# Substitutions in a minibinder against DegU

A proline at the start of a helix was the landmark of this site on DegU, a bacterial transcriptional regulatory protein. Its ring lay between two serines, near a second helix that presented aromatic, small and charged side chains. A helical minibinder of 69 residues was modelled against this surface.

Target sequence: MIKVSIIEDHPDFRRGLAYLLSATDGFECIDMFISAEDAIENLSGKEDLVLLDINLPNLSGIDAIPIFKKKYPNLKIIMLTIFDDDDNIMKAILAGADGYLLKKTSPSKILTSLEEGMEGGSPMTASIAKKVITLFKNYIPNKSGNFSLTQRELEILNLLVEGLDNSSIAEKLFISIQTVRNHVRHIYEKLQVHSKSQAVVKAIREGLI

Starting binder sequence: SKHKKVKELLEFLDIIFDGSKEEVDKKFKEKSDSLDEKLKKIIKEVIDAYFKDPLGIYEKIYELKEIEQ

Every structure and binding verdict here was computed, and none was tested by experiment.

The binder began with helices 1 and 4 facing the target. Its L10, L13, I57 and I61 gathered around the proline, target P107, while its D14 formed a hydrogen bond with target S108. On the other side of the site, binder Y58 and Y62 lay along the target helix that carried F13, G16 and Y19. Each variant was built from the best design so far, called the template, and compared with it.

## V6→F

Binder V6, in helix 1, rested against target Y19 and A23, and was replaced with the much larger phenylalanine. For V6→F, the predicted binding verdict was neutral, and the starting design remained the template.

F6 kept the valine's partners and added target L20. Elsewhere, binder F17 reached target P107 and binder I61 reached target G16, but binder L10 lost target L20 and L111, and binder P54 lost target K104. The ring seemed to redistribute the packing without improving it overall.

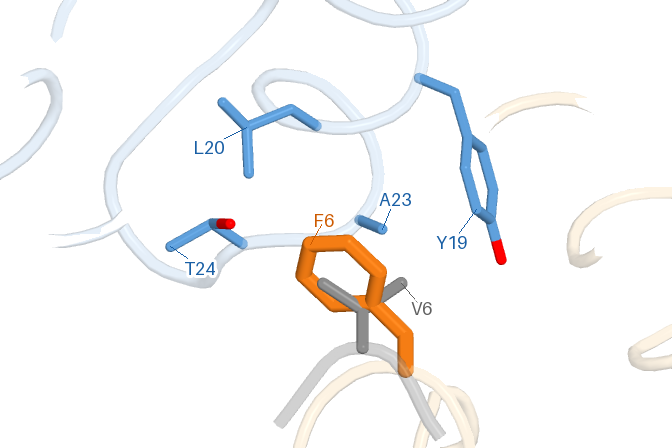
V6→F is shown with the old side chain in gray, the new one in orange, and target Y19, L20, A23 and T24 in blue. Only one of the repeated predictions is pictured each time, with dashes for its possible hydrogen bonds; the text follows the consensus of the predictions, so the two can differ.

## Y50→I, L55→I and E68→D

Binder Y50, in helix 3, only grazed target K104. In helix 4, L55 lay against target F13 and K103, and E68 brushed target Y19. Checked in silico, the three substitutions looked like a downgrade and were set aside.

I50 skimmed target K104, S106 and P107, I55 added target H10 to the leucine's partners, and D68 formed a hydrogen bond with target Y19. These gains did not explain the decline. Isoleucine branches close to the backbone and suits helices less well than leucine, so the cost may have been structural, though no single substitution could be blamed.

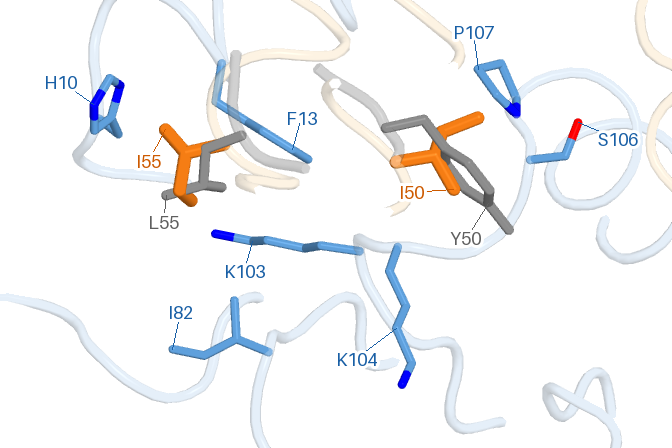
L55→I and Y50→I are shown with target H10, F13, I82, K103, K104, S106 and P107.

## V6→L, Y58→R and E59→D

Binder V6 touched target Y19 and A23. In helix 4, Y58 covered target F13, G16 and L17, while E59 sat against the similarly charged target D12. With these three substitutions, predicted affinity fell far below that of the template, which was retained.

The variant could not be placed reliably on the target, so its contacts were unknown. Y58→R was a plausible cause: a glycine such as target G16 leaves a shallow hollow on a helix, which a flat ring can cover better than a flexible, charged chain. The accompanying substitutions could also have contributed.

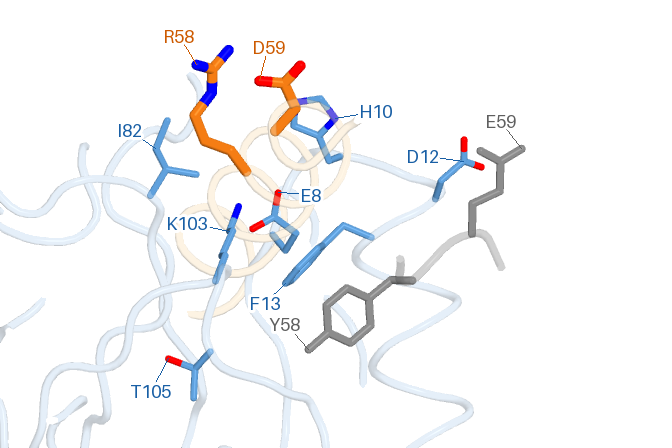
Y58→R and E59→D are shown with the variant laid onto the template's pose, near target residues including H10, D12, F13 and K103.

## K7→R

Binder K7, in helix 1, had no lasting contact with the target, and arginine preserved its positive charge. The computed verdict on K7→R was neutral, so lysine stayed.

R7 found no steady partner either. An exchange of similar side chains outside the contact surface probably left the interface undisturbed.

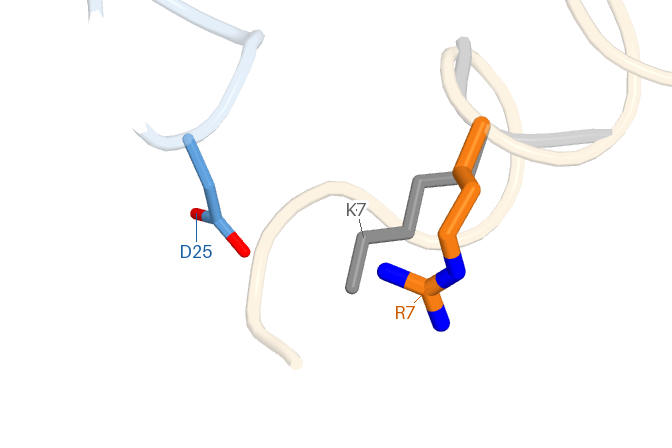
K7→R is shown with target D25.

## L10→F, Y62→R and L64→E

Binder L10, in helix 1, nestled among target L20, P107, S108 and L111. In helix 4, Y62 lay across target R15, G16 and Y19, and L64 also met target Y19. Evaluated in silico, this combination looked like a severe downgrade and was dropped.

No dependable binding arrangement emerged, and each substitution offered a possible reason. Phenylalanine might have crowded the leucine's space, arginine might have been repelled by target R15, and glutamate put a charge where a nonpolar side chain had met a ring. Their effects could not be separated.

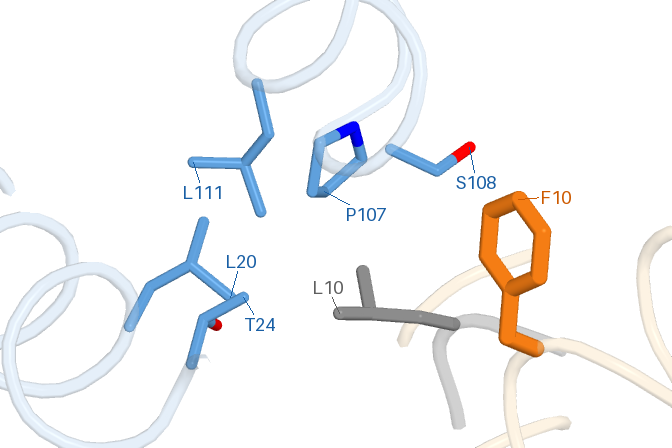
L10→F is shown with the variant laid onto the template's pose, beside target L20, T24, P107, S108 and L111.

## F17→Y

Binder F17, in helix 1, leaned on target S106, in the loop leading to the proline. Tyrosine added a hydroxyl to its ring. With F17→Y, predicted affinity improved, and the variant became the new template.

Y17 spanned target T105, S106 and P107. Binder I61 shifted from target P107 to G16, while binder L10 lost target S108 and binder P54 lost target K104. A ring with a polar tip probably suited the threonine and serine of this loop, although no new hydrogen bond was seen.

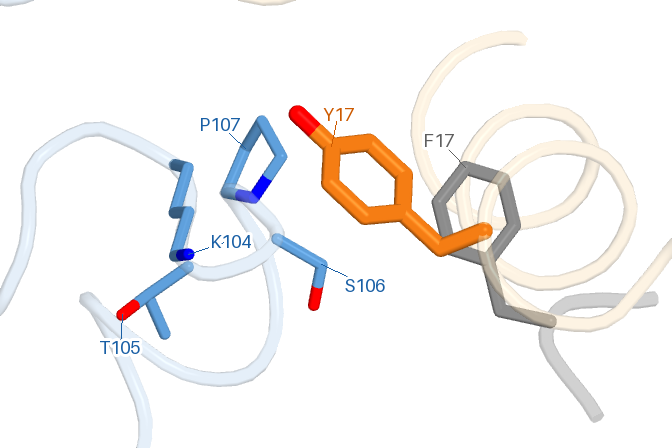
F17→Y is shown with target K104, T105, S106 and P107.

## K5→Y, V6→F and K65→R

In binder helix 1, K5 had no stable target contact and V6 touched target Y19 and A23. K65, in helix 4, lay against target Y19. For the three substitutions together, the predicted binding verdict was favorable, and all were carried into the template.

Y5 made no steady contact, F6 met target L20, A23 and T24, and R65 stayed on target Y19. Binder L10 lost target L20, binder Y17 lost target T105, and binder Y62 lost target G16. Arginine's flat guanidinium group may have suited the target's tyrosine ring. V6→F alone had been neutral in the starting design, so the gain presumably involved the other substitutions or the combination.

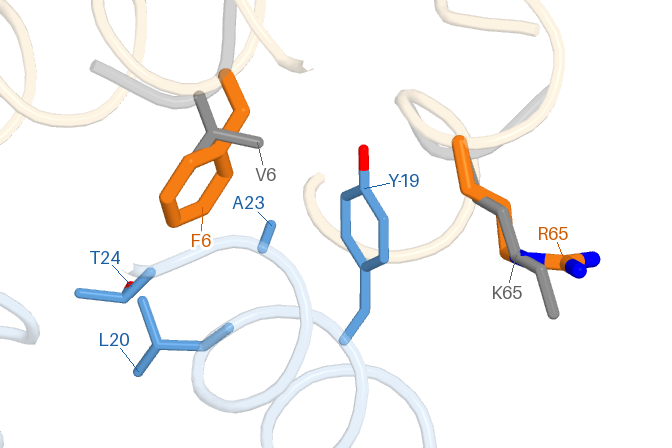
V6→F and K65→R are shown with target Y19, L20, A23 and T24.

## E8→Q

Binder E8, in helix 1, made no persistent contact with the target. Glutamine removed its charge while keeping nearly the same shape. Checked in silico, E8→Q looked like a wash and was not adopted.

Q8 was likewise without a target partner, suggesting that charge here mattered little to the interface.

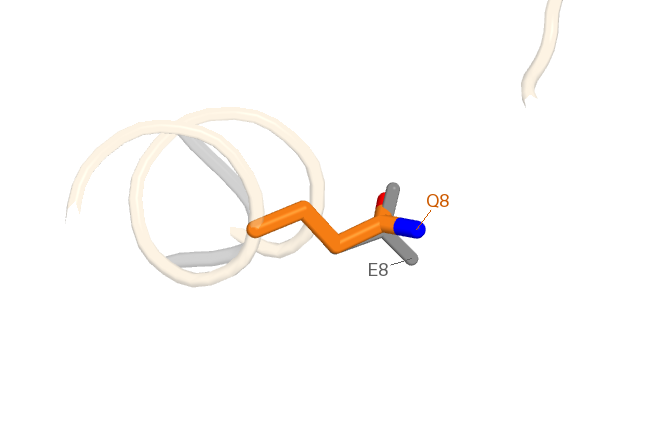
E8→Q is shown with no target residue near enough to be drawn.

## D14→G

Binder D14, in helix 1, formed a hydrogen bond with target S108, and glycine removed its side chain entirely. After D14→G, predicted affinity was greatly diminished, and the template kept its aspartate.

G14 had no steady target contact, and a new contact between binder F6 and target Y19 did not compensate. The missing hydrogen bond was a likely cause, although glycine's flexibility may also have weakened the helix.

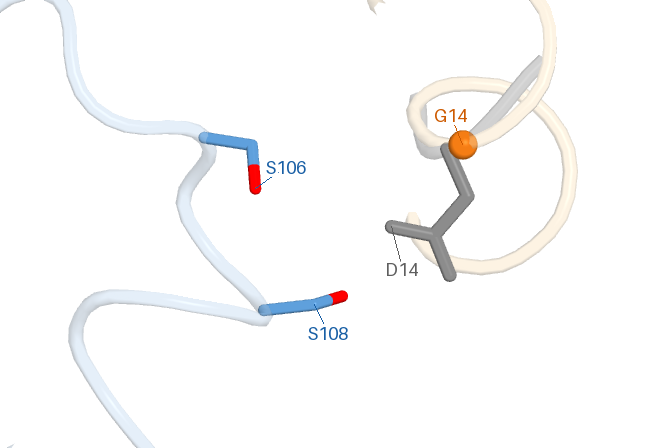
D14→G is shown with target S106 and S108.

## S20→D, I42→F and E59→L

Neither binder S20, in a loop, nor I42, in helix 3, engaged the target steadily. Binder E59 held its negative charge against target D12. The modelled binding verdict on this set was neutral, and the template was unchanged.

Binder D20 and F42 remained without target partners, and L59 still touched target D12. Binder Y17 regained target T105, while binder I57 lost target P107. Removing a pairing of like charges might have been expected to help. Perhaps the repulsion was mild, or its relief was offset by the other changes.

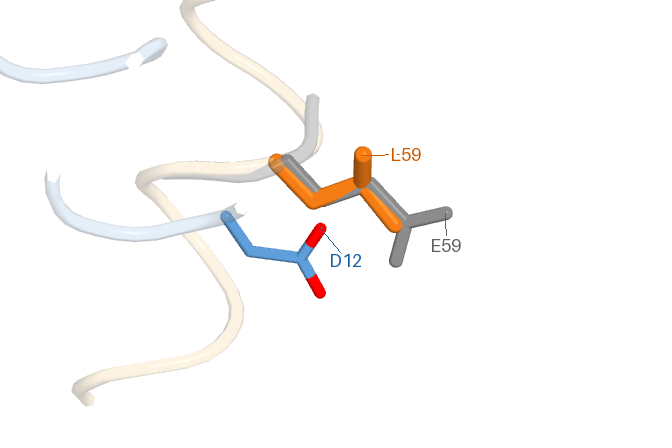
E59→L is shown with target D12.

## D14→N

Binder D14, the hydrogen-bond partner of target S108, was replaced with its uncharged amide counterpart. Examined in silico, D14→N looked about even with the template, and aspartate stayed.

N14 preserved the bond to target S108. Set beside the glycine variant, this suggested that the position needed a side chain able to form the hydrogen bond, and that the negative charge was dispensable.

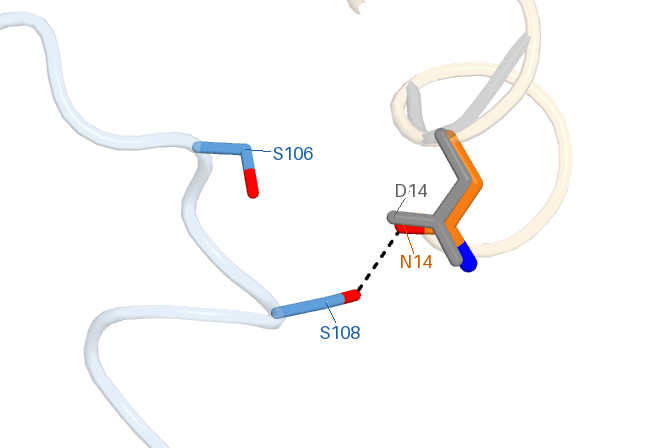
D14→N is shown with target S106 and S108.

## H3→I

Binder H3, in the loop before helix 1, touched target A23. Isoleucine replaced its polar ring with a branched hydrocarbon. With H3→I, predicted affinity dropped below that of the template, so histidine was kept.

I3 also touched target A23, so the contacts left the decline unexplained. A position this near the end of the chain may have been partly exposed to water and better served by a polar residue.

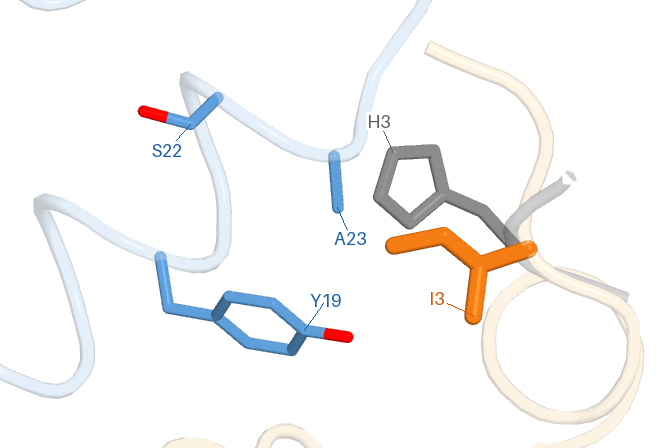
H3→I is shown with target Y19, S22 and A23.

## H3→M, L10→N and L55→Q

In the template, binder H3 met target A23, binder L10 rested on target P107, and binder L55 lay against target F13 and K103. The predicted verdict on these substitutions was strongly unfavorable, and none was carried forward.

M3 still met target A23, but N10 had no steady contact, and Q55 kept only target K103. Binder Y17 regained target T105. Exchanging two leucines for polar amides probably stripped nonpolar cover from target P107 and F13, although the loss of histidine could have added to the cost.

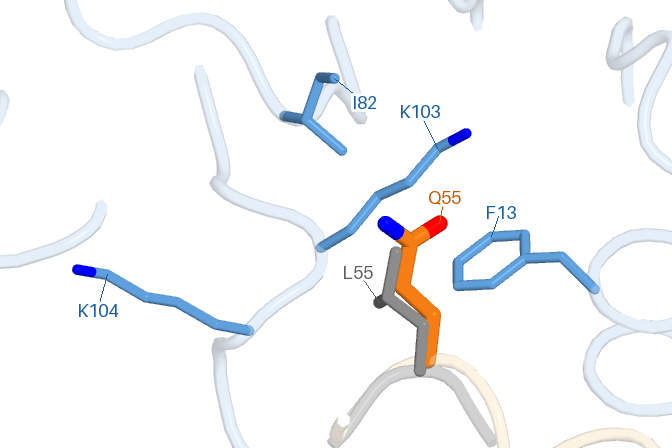
L55→Q is shown with target F13, I82, K103 and K104.

## F6→L

Binder F6 lay across target L20, A23 and T24. Leucine was smaller but still nonpolar. Checked in silico, F6→L appeared to make little difference, and phenylalanine remained.

L6 kept target L20 and A23 but not T24. Meanwhile, binder L10 recovered target L20 and binder Y17 recovered target T105. As with V6→F, binder positions 6 and 10 seemed to share the surface around target L20, one yielding as the other advanced.

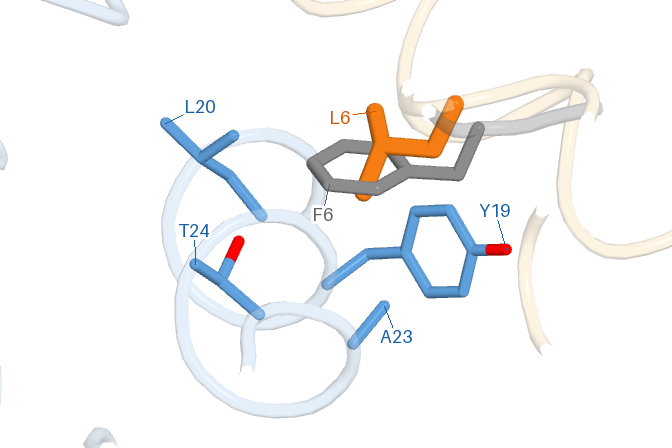
F6→L is shown with target Y19, L20, A23 and T24.

## L10→I, Y17→L and Y62→D

Binder L10 touched target P107, binder Y17 covered target S106 and P107, and binder Y62 leaned on target R15. With all three replaced, computed affinity was far lower, and the template stood.

I10 only grazed target L20, P107 and S108, and binder L17 had no steady contact. D62 stayed against target R15 and formed a salt bridge with it. Binder H3 and F6 both reached target Y19, the histidine with a hydrogen bond. These gains apparently could not offset looser packing around the proline and the loss of two aromatic rings, though the share of each substitution was unknown.

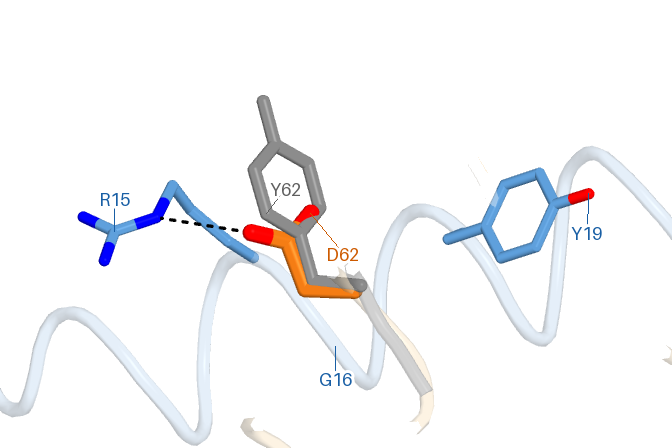
Y62→D is shown with target R15, G16 and Y19.

## The design carrying K5→Y, V6→F, F17→Y and K65→R

The best design overall combined F17→Y with the jointly introduced K5→Y, V6→F and K65→R. It was predicted to bind far better than the starting design, and its interface was modelled with confidence.

Final binder sequence: SKHKYFKELLEFLDIIYDGSKEEVDKKFKEKSDSLDEKLKKIIKEVIDAYFKDPLGIYEKIYELREIEQ

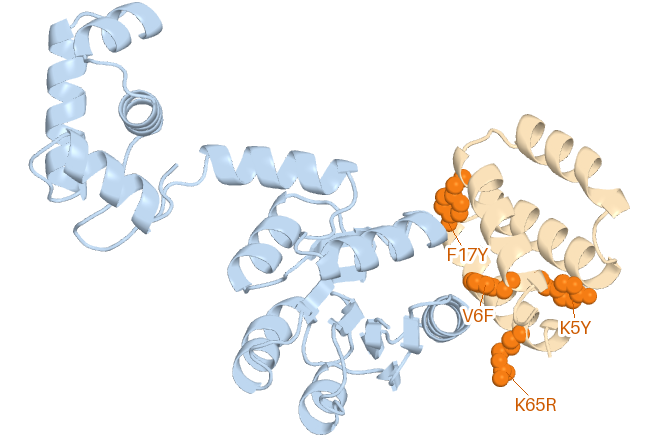
The whole final complex is shown with the target in pale blue, the binder in pale orange, and the side chains that differ from the start as orange spheres.

## What the predictions favored against DegU

The predictions favored close nonpolar packing around target P107, supplied by binder L10, L13, I57 and the ring of Y17. Tyrosine was preferred to phenylalanine at binder position 17, the only substitution that helped on its own. Beside this cluster, binder position 14 appeared to need a hydrogen-bonding partner for target S108, and either aspartate or asparagine served.

Along the neighboring target helix, the favored design placed binder L55 and Y58 on target F13, binder Y58 and I61 over target G16, binder Y62 against target R15, and binder L64 and R65 against target Y19. Binder position 6 accepted valine, leucine or phenylalanine, whereas position 3 did better with histidine than with isoleucine. Conservative substitutions at binder positions 7 and 8 made little difference.

The predictions argued against glycine at binder position 14. They also disfavored every variant that put a polar amide or a charge at binder position 10, 55, 58, 62 or 64, although those substitutions were only tried in groups. On this surface, keeping the leucines and aromatic rings in place was favored over trading them away, even when the trade brought a new hydrogen bond or salt bridge.